The target was an acyl carrier protein from an unclassified Streptomyces.

Target sequence: MTPHTPLHGEAPLHHWLTTHLAVYLDRRPENIEASMPLAEHGMDSVGALSLCGDIEDDFGISIEPSLVWGCSTVAQLVDHLARRGVDPDRGPLHTPPPGPS

Starting minibinder sequence: SIVERIIIKLLRFLIRRRSTIKRFIIFWIEEEGMSKEEVEELLKQLAEEFVERFKRKVEAEYGVDEDIEEAFDEVKEILVEYFLEIIPEVLQ

Modelled complex:
């Protein structure tokens, strides 16, 4: 039984974030808690820039550094992106950046 | 080559994110209260960390090689110059 199962449930967006965060934080994906703030995982400037850049590249959304740098969690980032029009069922392999919506 | 492709991907990633980098510099100055000199030092460290991460990926696949080391040293110089030239644009 692994406590590291992503909290995203069925959503590819949760998986996308967890996978990318694991790389930025130099951790295994199972060690990324979806409800824990990114700062408590040890997010640094390289990680924050990489995450913001990958979100822009894959989803076409510019997010504020304070959103990533502050107390945001994976769950909160998913919610923010969904409110910006990202389909939570999107994966990095299937979807061009969203058009205007 | 694969090394060149990885270096090009790193460069494209960071160059494409110029506006994002500007927003981070503004955040560091205005929200974190960093001086220009502190931001310059942070950007130099950022370039070094990106280079080290990509270099380690290449070395894991191909082993340690002096040509690879030299290529990433050159990339680091390019990234440092690139990052530092953004600061005047923010401060204008």

All structures were modeled, and every binding outcome is a prediction from the modeled interface, not a measurement.

The first mutant, F24->Y, was predicted to impair binding relative to the starting design, which remained the parent sequence. Binder F24, on helix 1, had rested against target A48, L49, C52 and P65. The mutant could not be placed reliably, but an added hydroxyl plausibly suited this nonpolar patch poorly.

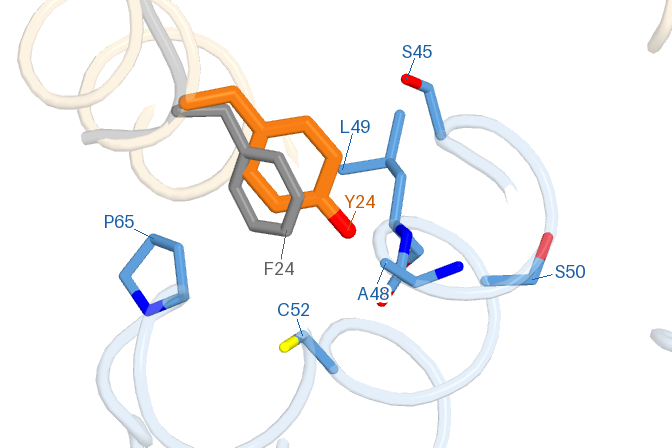
F24->Y overlaid on the parent pose near target A48, L49, C52 and P65, with the old side chain gray, the new one orange and target residues blue. Dashes in these pictures mark polar contacts in a single prediction; the text goes by what most predictions agree on, which may be fewer bonds.

R17->Y with L42->A came out far behind in the prediction. Binder R17 had touched target G53 and formed a salt bridge with D57, while binder L42, on helix 2, only grazed target S45. No dependable pose emerged. Loss of the charge pair was a likely cause, although the substitutions were not separated.

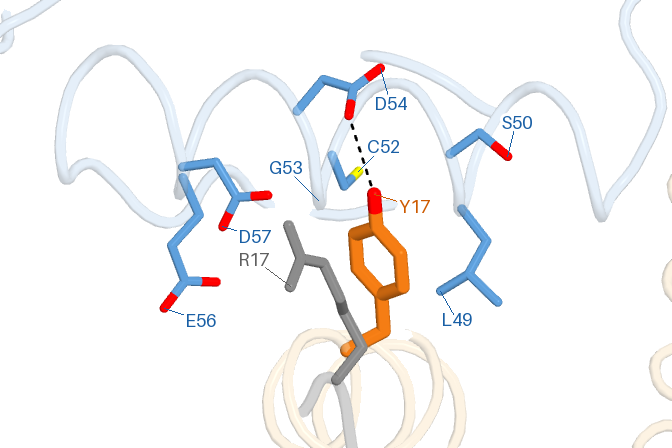
R17->Y beside target G53, D54, E56 and D57.

The pair T20->H and E49->F was computed to be unfavorable. Binder T20 had contacted target L49 and hydrogen-bonded to E56; binder E49 had lain against target V46, near the like-charged D44. Any relief of that repulsion was apparently outweighed, but the uncertain pose left the responsible substitution unknown.

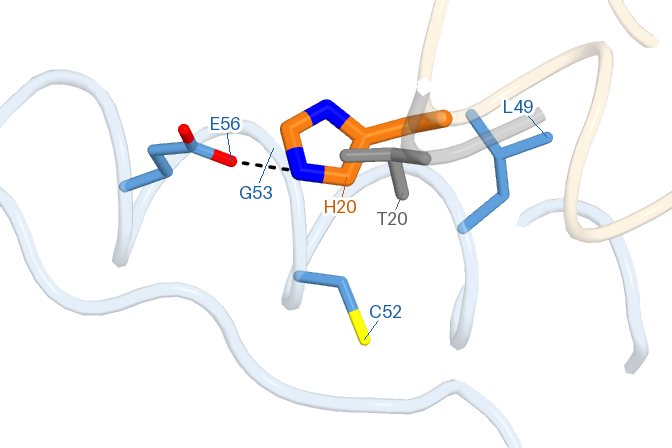
T20->H with target L49, C52, G53 and E56.

With R17->M and F24->Y together, predicted affinity decreased sharply, and the binder had no reliable placement. Methionine could not preserve the salt bridge to target D57, which may have compounded the penalty seen with F24->Y alone.

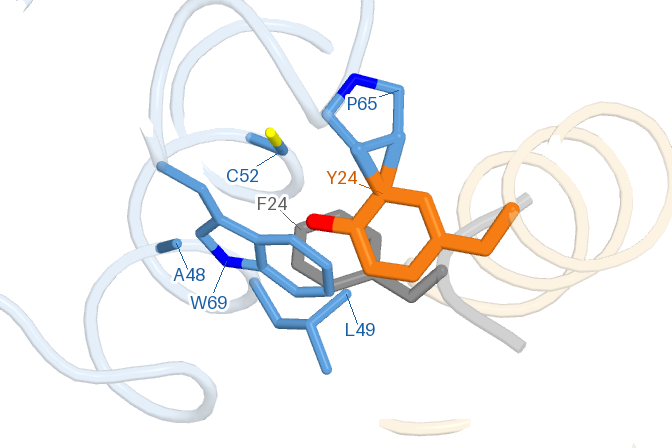
F24->Y in the double mutant, near target L49, C52, P65 and W69.

F24->L scored below the parent sequence. Leucine kept the position hydrophobic, yet the model settled on no trustworthy pose. The patch around target L49, C52 and P65 therefore seemed to need the size or flat shape of a phenyl ring as well.

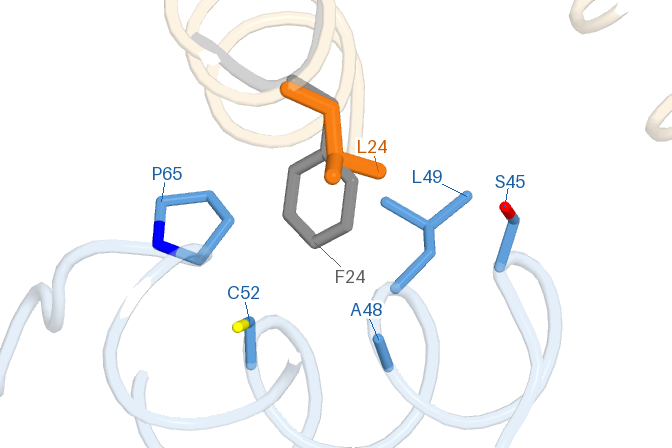
F24->L among target A48, L49, C52 and P65.

With E4->R and F13->W, predicted affinity increased greatly, and this mutant became the parent sequence. Binder F13 had touched only target S50, whereas W13 spread across L49, S50, G53, G99 and P100 and hydrogen-bonded to D57. Binder R17 also gained contact with target L49 and a salt bridge to E56, and binder F24 reached target V68. Position 4 made no lasting contact in either form. The broad indole ring, with its NH donor, was thus the likelier contributor, though neither substitution was tested alone.

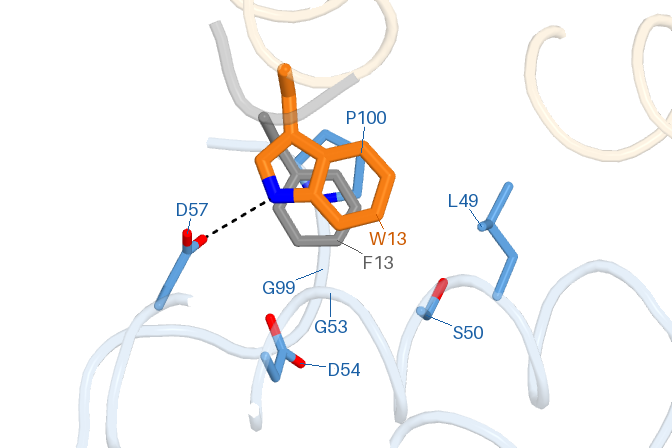
F13->W with target L49, S50, G53, D57, G99 and P100.

On this background, F24->Y was computed to be strongly unfavorable. The tyrosine hydrogen-bonded to the backbone of target L49 and touched W69, but gave up A48 and V68. Binder W13 lost its bond to target D57, and binder R17 and R23 lost contact with target L49 and P65, respectively. Accommodating the hydroxyl appeared to cost more across the interface than its hydrogen bond returned.

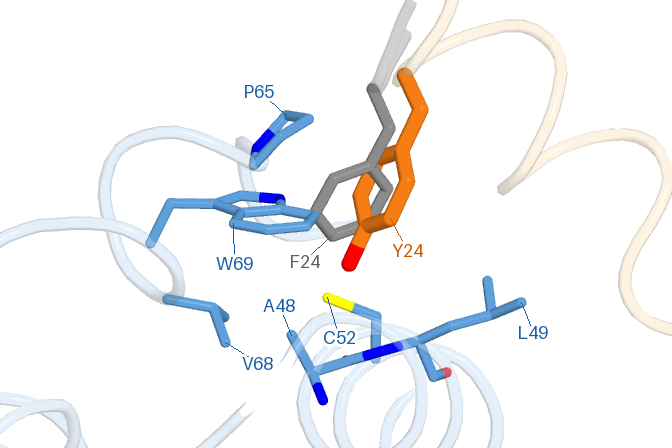
F24->Y beside target A48, L49, V68 and W69.

F27->M was predicted to improve binding and was carried forward into the parent sequence. Methionine met the same target residues as phenylalanine: P65, S66 and W69. The contacts did not explain the gain, although a flexible nonpolar chain may have fitted this surface more closely.

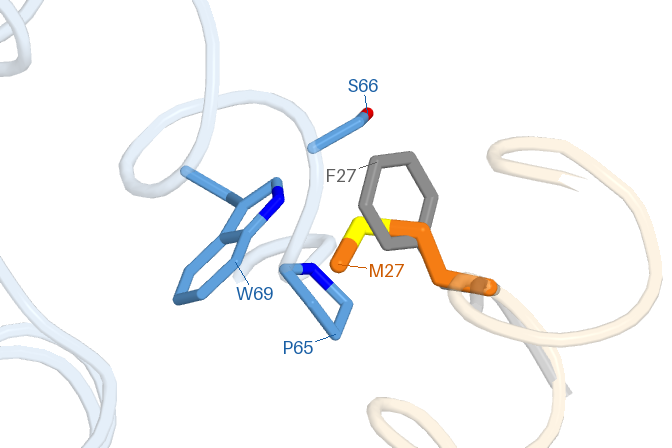
F27->M against target P65, S66 and W69.

M27->N scored far below the updated parent sequence. The shorter, polar asparagine made no persistent contact, suggesting that target P65 and W69 needed a longer nonpolar partner. Contacts also shifted along helix 1: binder W13 lost target G53 and its bond to D57, binder R17 exchanged target E56 for D54, and binder T20 picked up target G53.

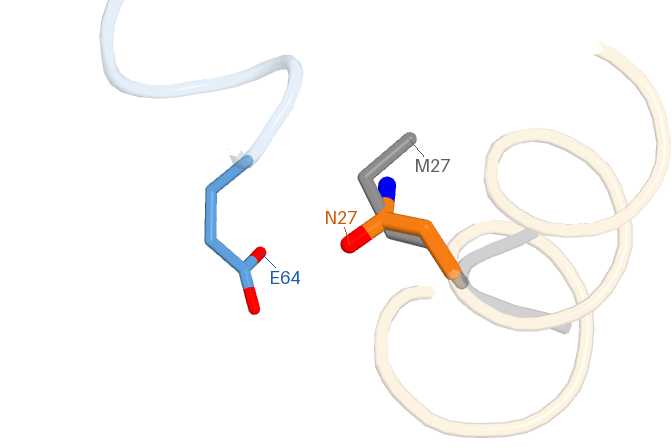
M27->N near target E64, with the parent binder overlaid on the mutant pose.

W13->T caused a large decrease in predicted affinity. Threonine retained none of the tryptophan's contacts, presumably being too short to span target L49, D57 and P100. Binder R17 again switched from target E56 to D54, and binder F54 lost target P100. This single substitution supported a major role for W13.

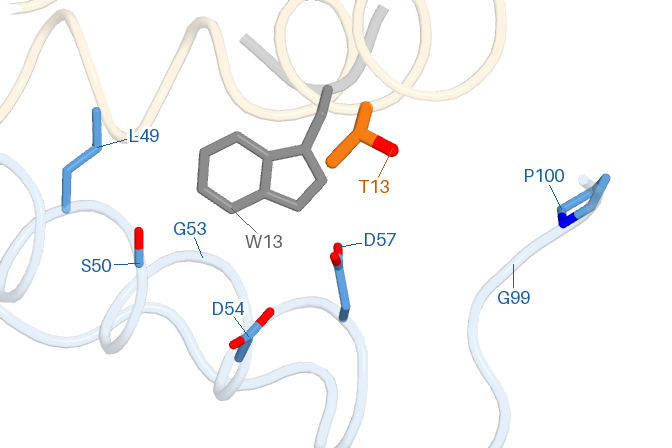
W13->T with target L49, S50, G53, D57 and P100.

Combining F50->M with K57->W was predicted to impair binding severely. On helix 2, binder F50 had covered target V46, L49 and P100, of which methionine kept only V46. Binder K57 had brushed target P100 and S101, and W57 found no stable partner. Binder W13 also lost target G53 and its bond to D57. Reduced packing at position 50 offered a plausible explanation, but an effect of W57 could not be excluded.

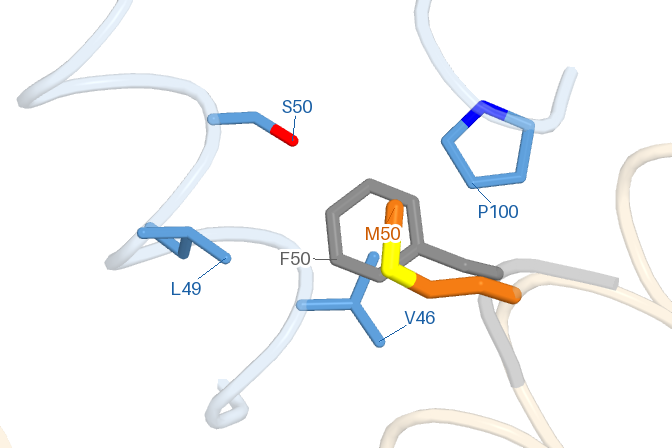
F50->M beside target V46, L49, S50 and P100.

The F24->Q mutant came out far behind in the prediction and could not be positioned with confidence. A polar amide was probably a poor replacement for the ring that had covered target A48, L49, C52 and P65.

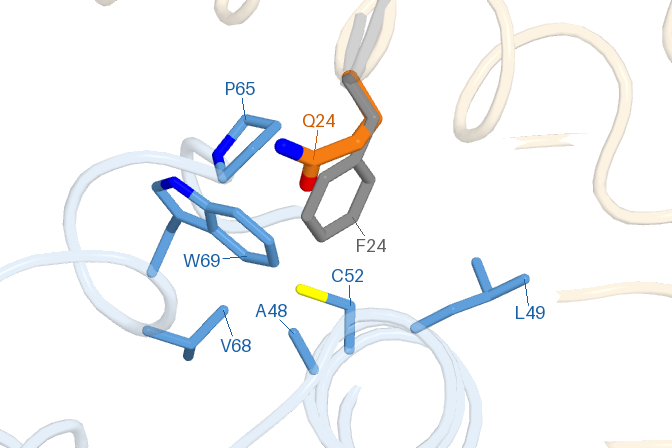
F24->Q overlaid on the parent pose, with target A48, L49, C52 and P65.

R17->Y with K57->Q was computed to be highly unfavorable, and its binding geometry was unresolved. In the parent sequence, R17 lay against target L49 and G53 and formed salt bridges with E56 and D57. Binder K57 was only marginally engaged, so position 17 seemed to have more to lose.

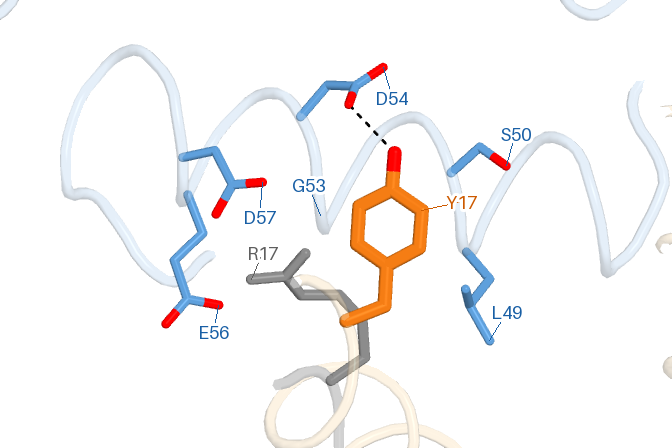
R17->Y in the double mutant, near target L49, G53, E56 and D57.

R17->Y alone scored far below the parent sequence, again without a reliable pose. This substitution was therefore sufficient for a large predicted loss, most likely because neutral tyrosine could not replace a positive charge beside target E56 and D57.

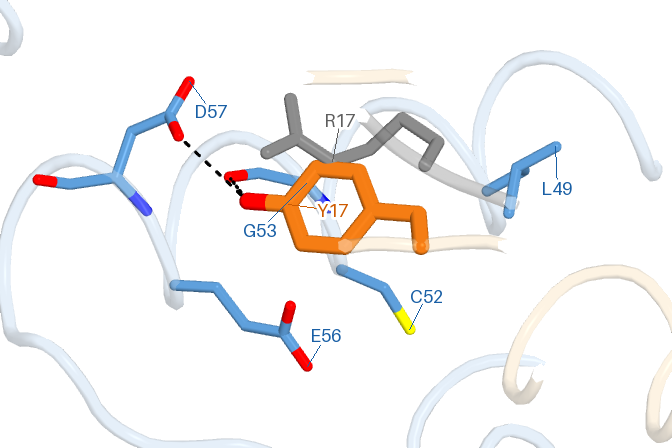
R17->Y with target L49, C52, G53, E56 and D57.

K57->H left predicted affinity essentially unchanged and was not retained. The glancing contact with target P100 and S101 disappeared, as did that between binder F54 and target P100, suggesting that these peripheral interactions contributed little.

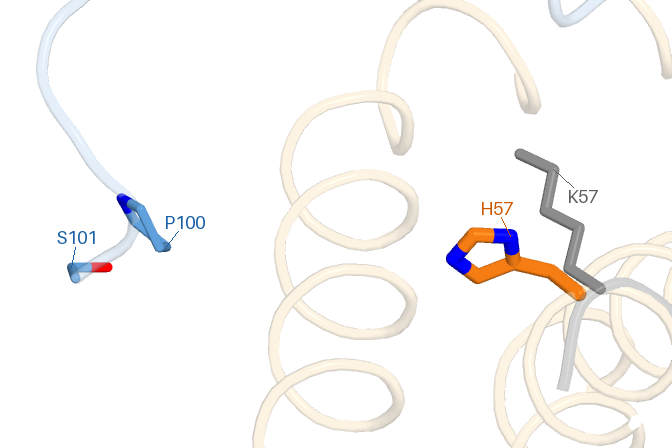
K57->H near target P100 and S101.

E31->H came out about level in the prediction, and the parent sequence was kept. Binder E31 had only skimmed target S66, and histidine made no sustained contact, consistent with a position at the rim of the interface.

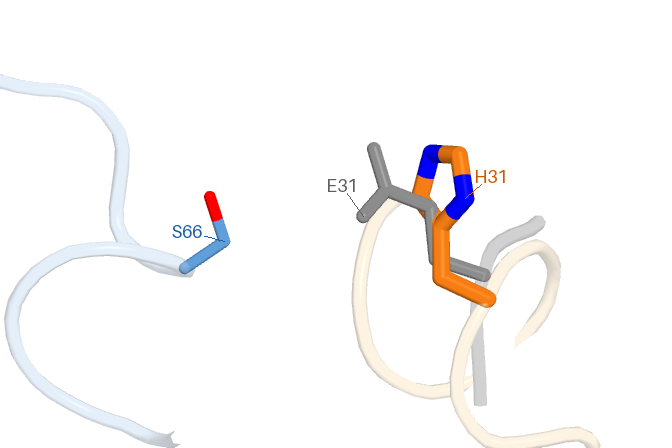
E31->H near target S66.

Together, F24->R and M27->E were predicted to impair binding greatly, and no credible pose was found. Both put charges where nonpolar side chains had covered the target, at A48, L49, C52 and P65 for binder F24 and at P65, S66 and W69 for binder M27. Their effects were not separable, but polar replacements had already fared poorly at each position.

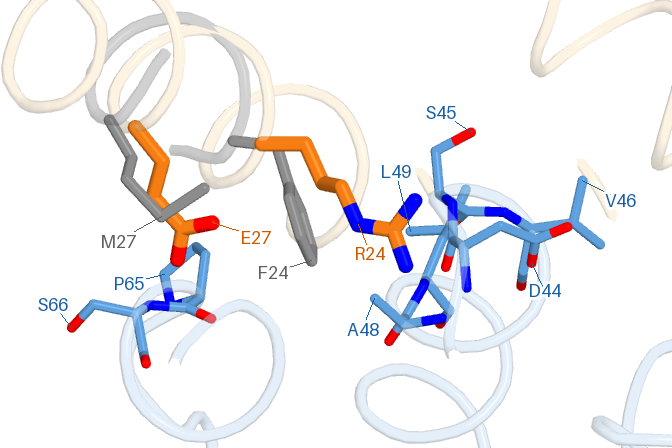
F24->R and M27->E overlaid on the parent pose, with target A48, L49, P65 and S66.

The best design carried E4->R, F13->W and F27->M. It came out far ahead of the starting design in the prediction, and its interface was modeled with confidence.

Final sequence: SIVRRIIIKLLRWLIRRRSTIKRFIIMWIEEEGMSKEEVEELLKQLAEEFVERFKRKVEAEYGVDEDIEEAFDEVKEILVEYFLEIIPEVLQ

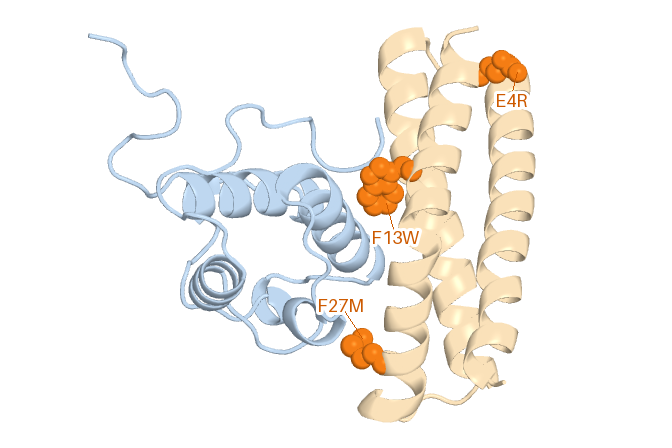
The final complex, with the target pale blue, the binder pale orange and the side chains from E4->R, F13->W and F27->M as orange spheres.

Overall, the predictions favored a binder whose helix 1 covered the nonpolar surface around target L49, C52, P65 and W69 while offering positive charge to E56 and D57. Position 13 was best served by tryptophan, which combined broad packing with a hydrogen bond, and position 17 by arginine, which reached both acidic residues. Position 24 preferred phenylalanine to every alternative tried, and position 27 preferred flexible, nonpolar methionine. Binder T20 and R23, which engaged target E56, and binder F50, which covered target V46, L49 and P100, appeared to support this core, although their roles were not isolated. Rim positions 31 and 57 tolerated histidine without benefit. The predictions argued against a small side chain at 13, loss of the charge at 17, a hydroxylated or smaller replacement for the ring at 24, and polar or charged residues at 24 or 27.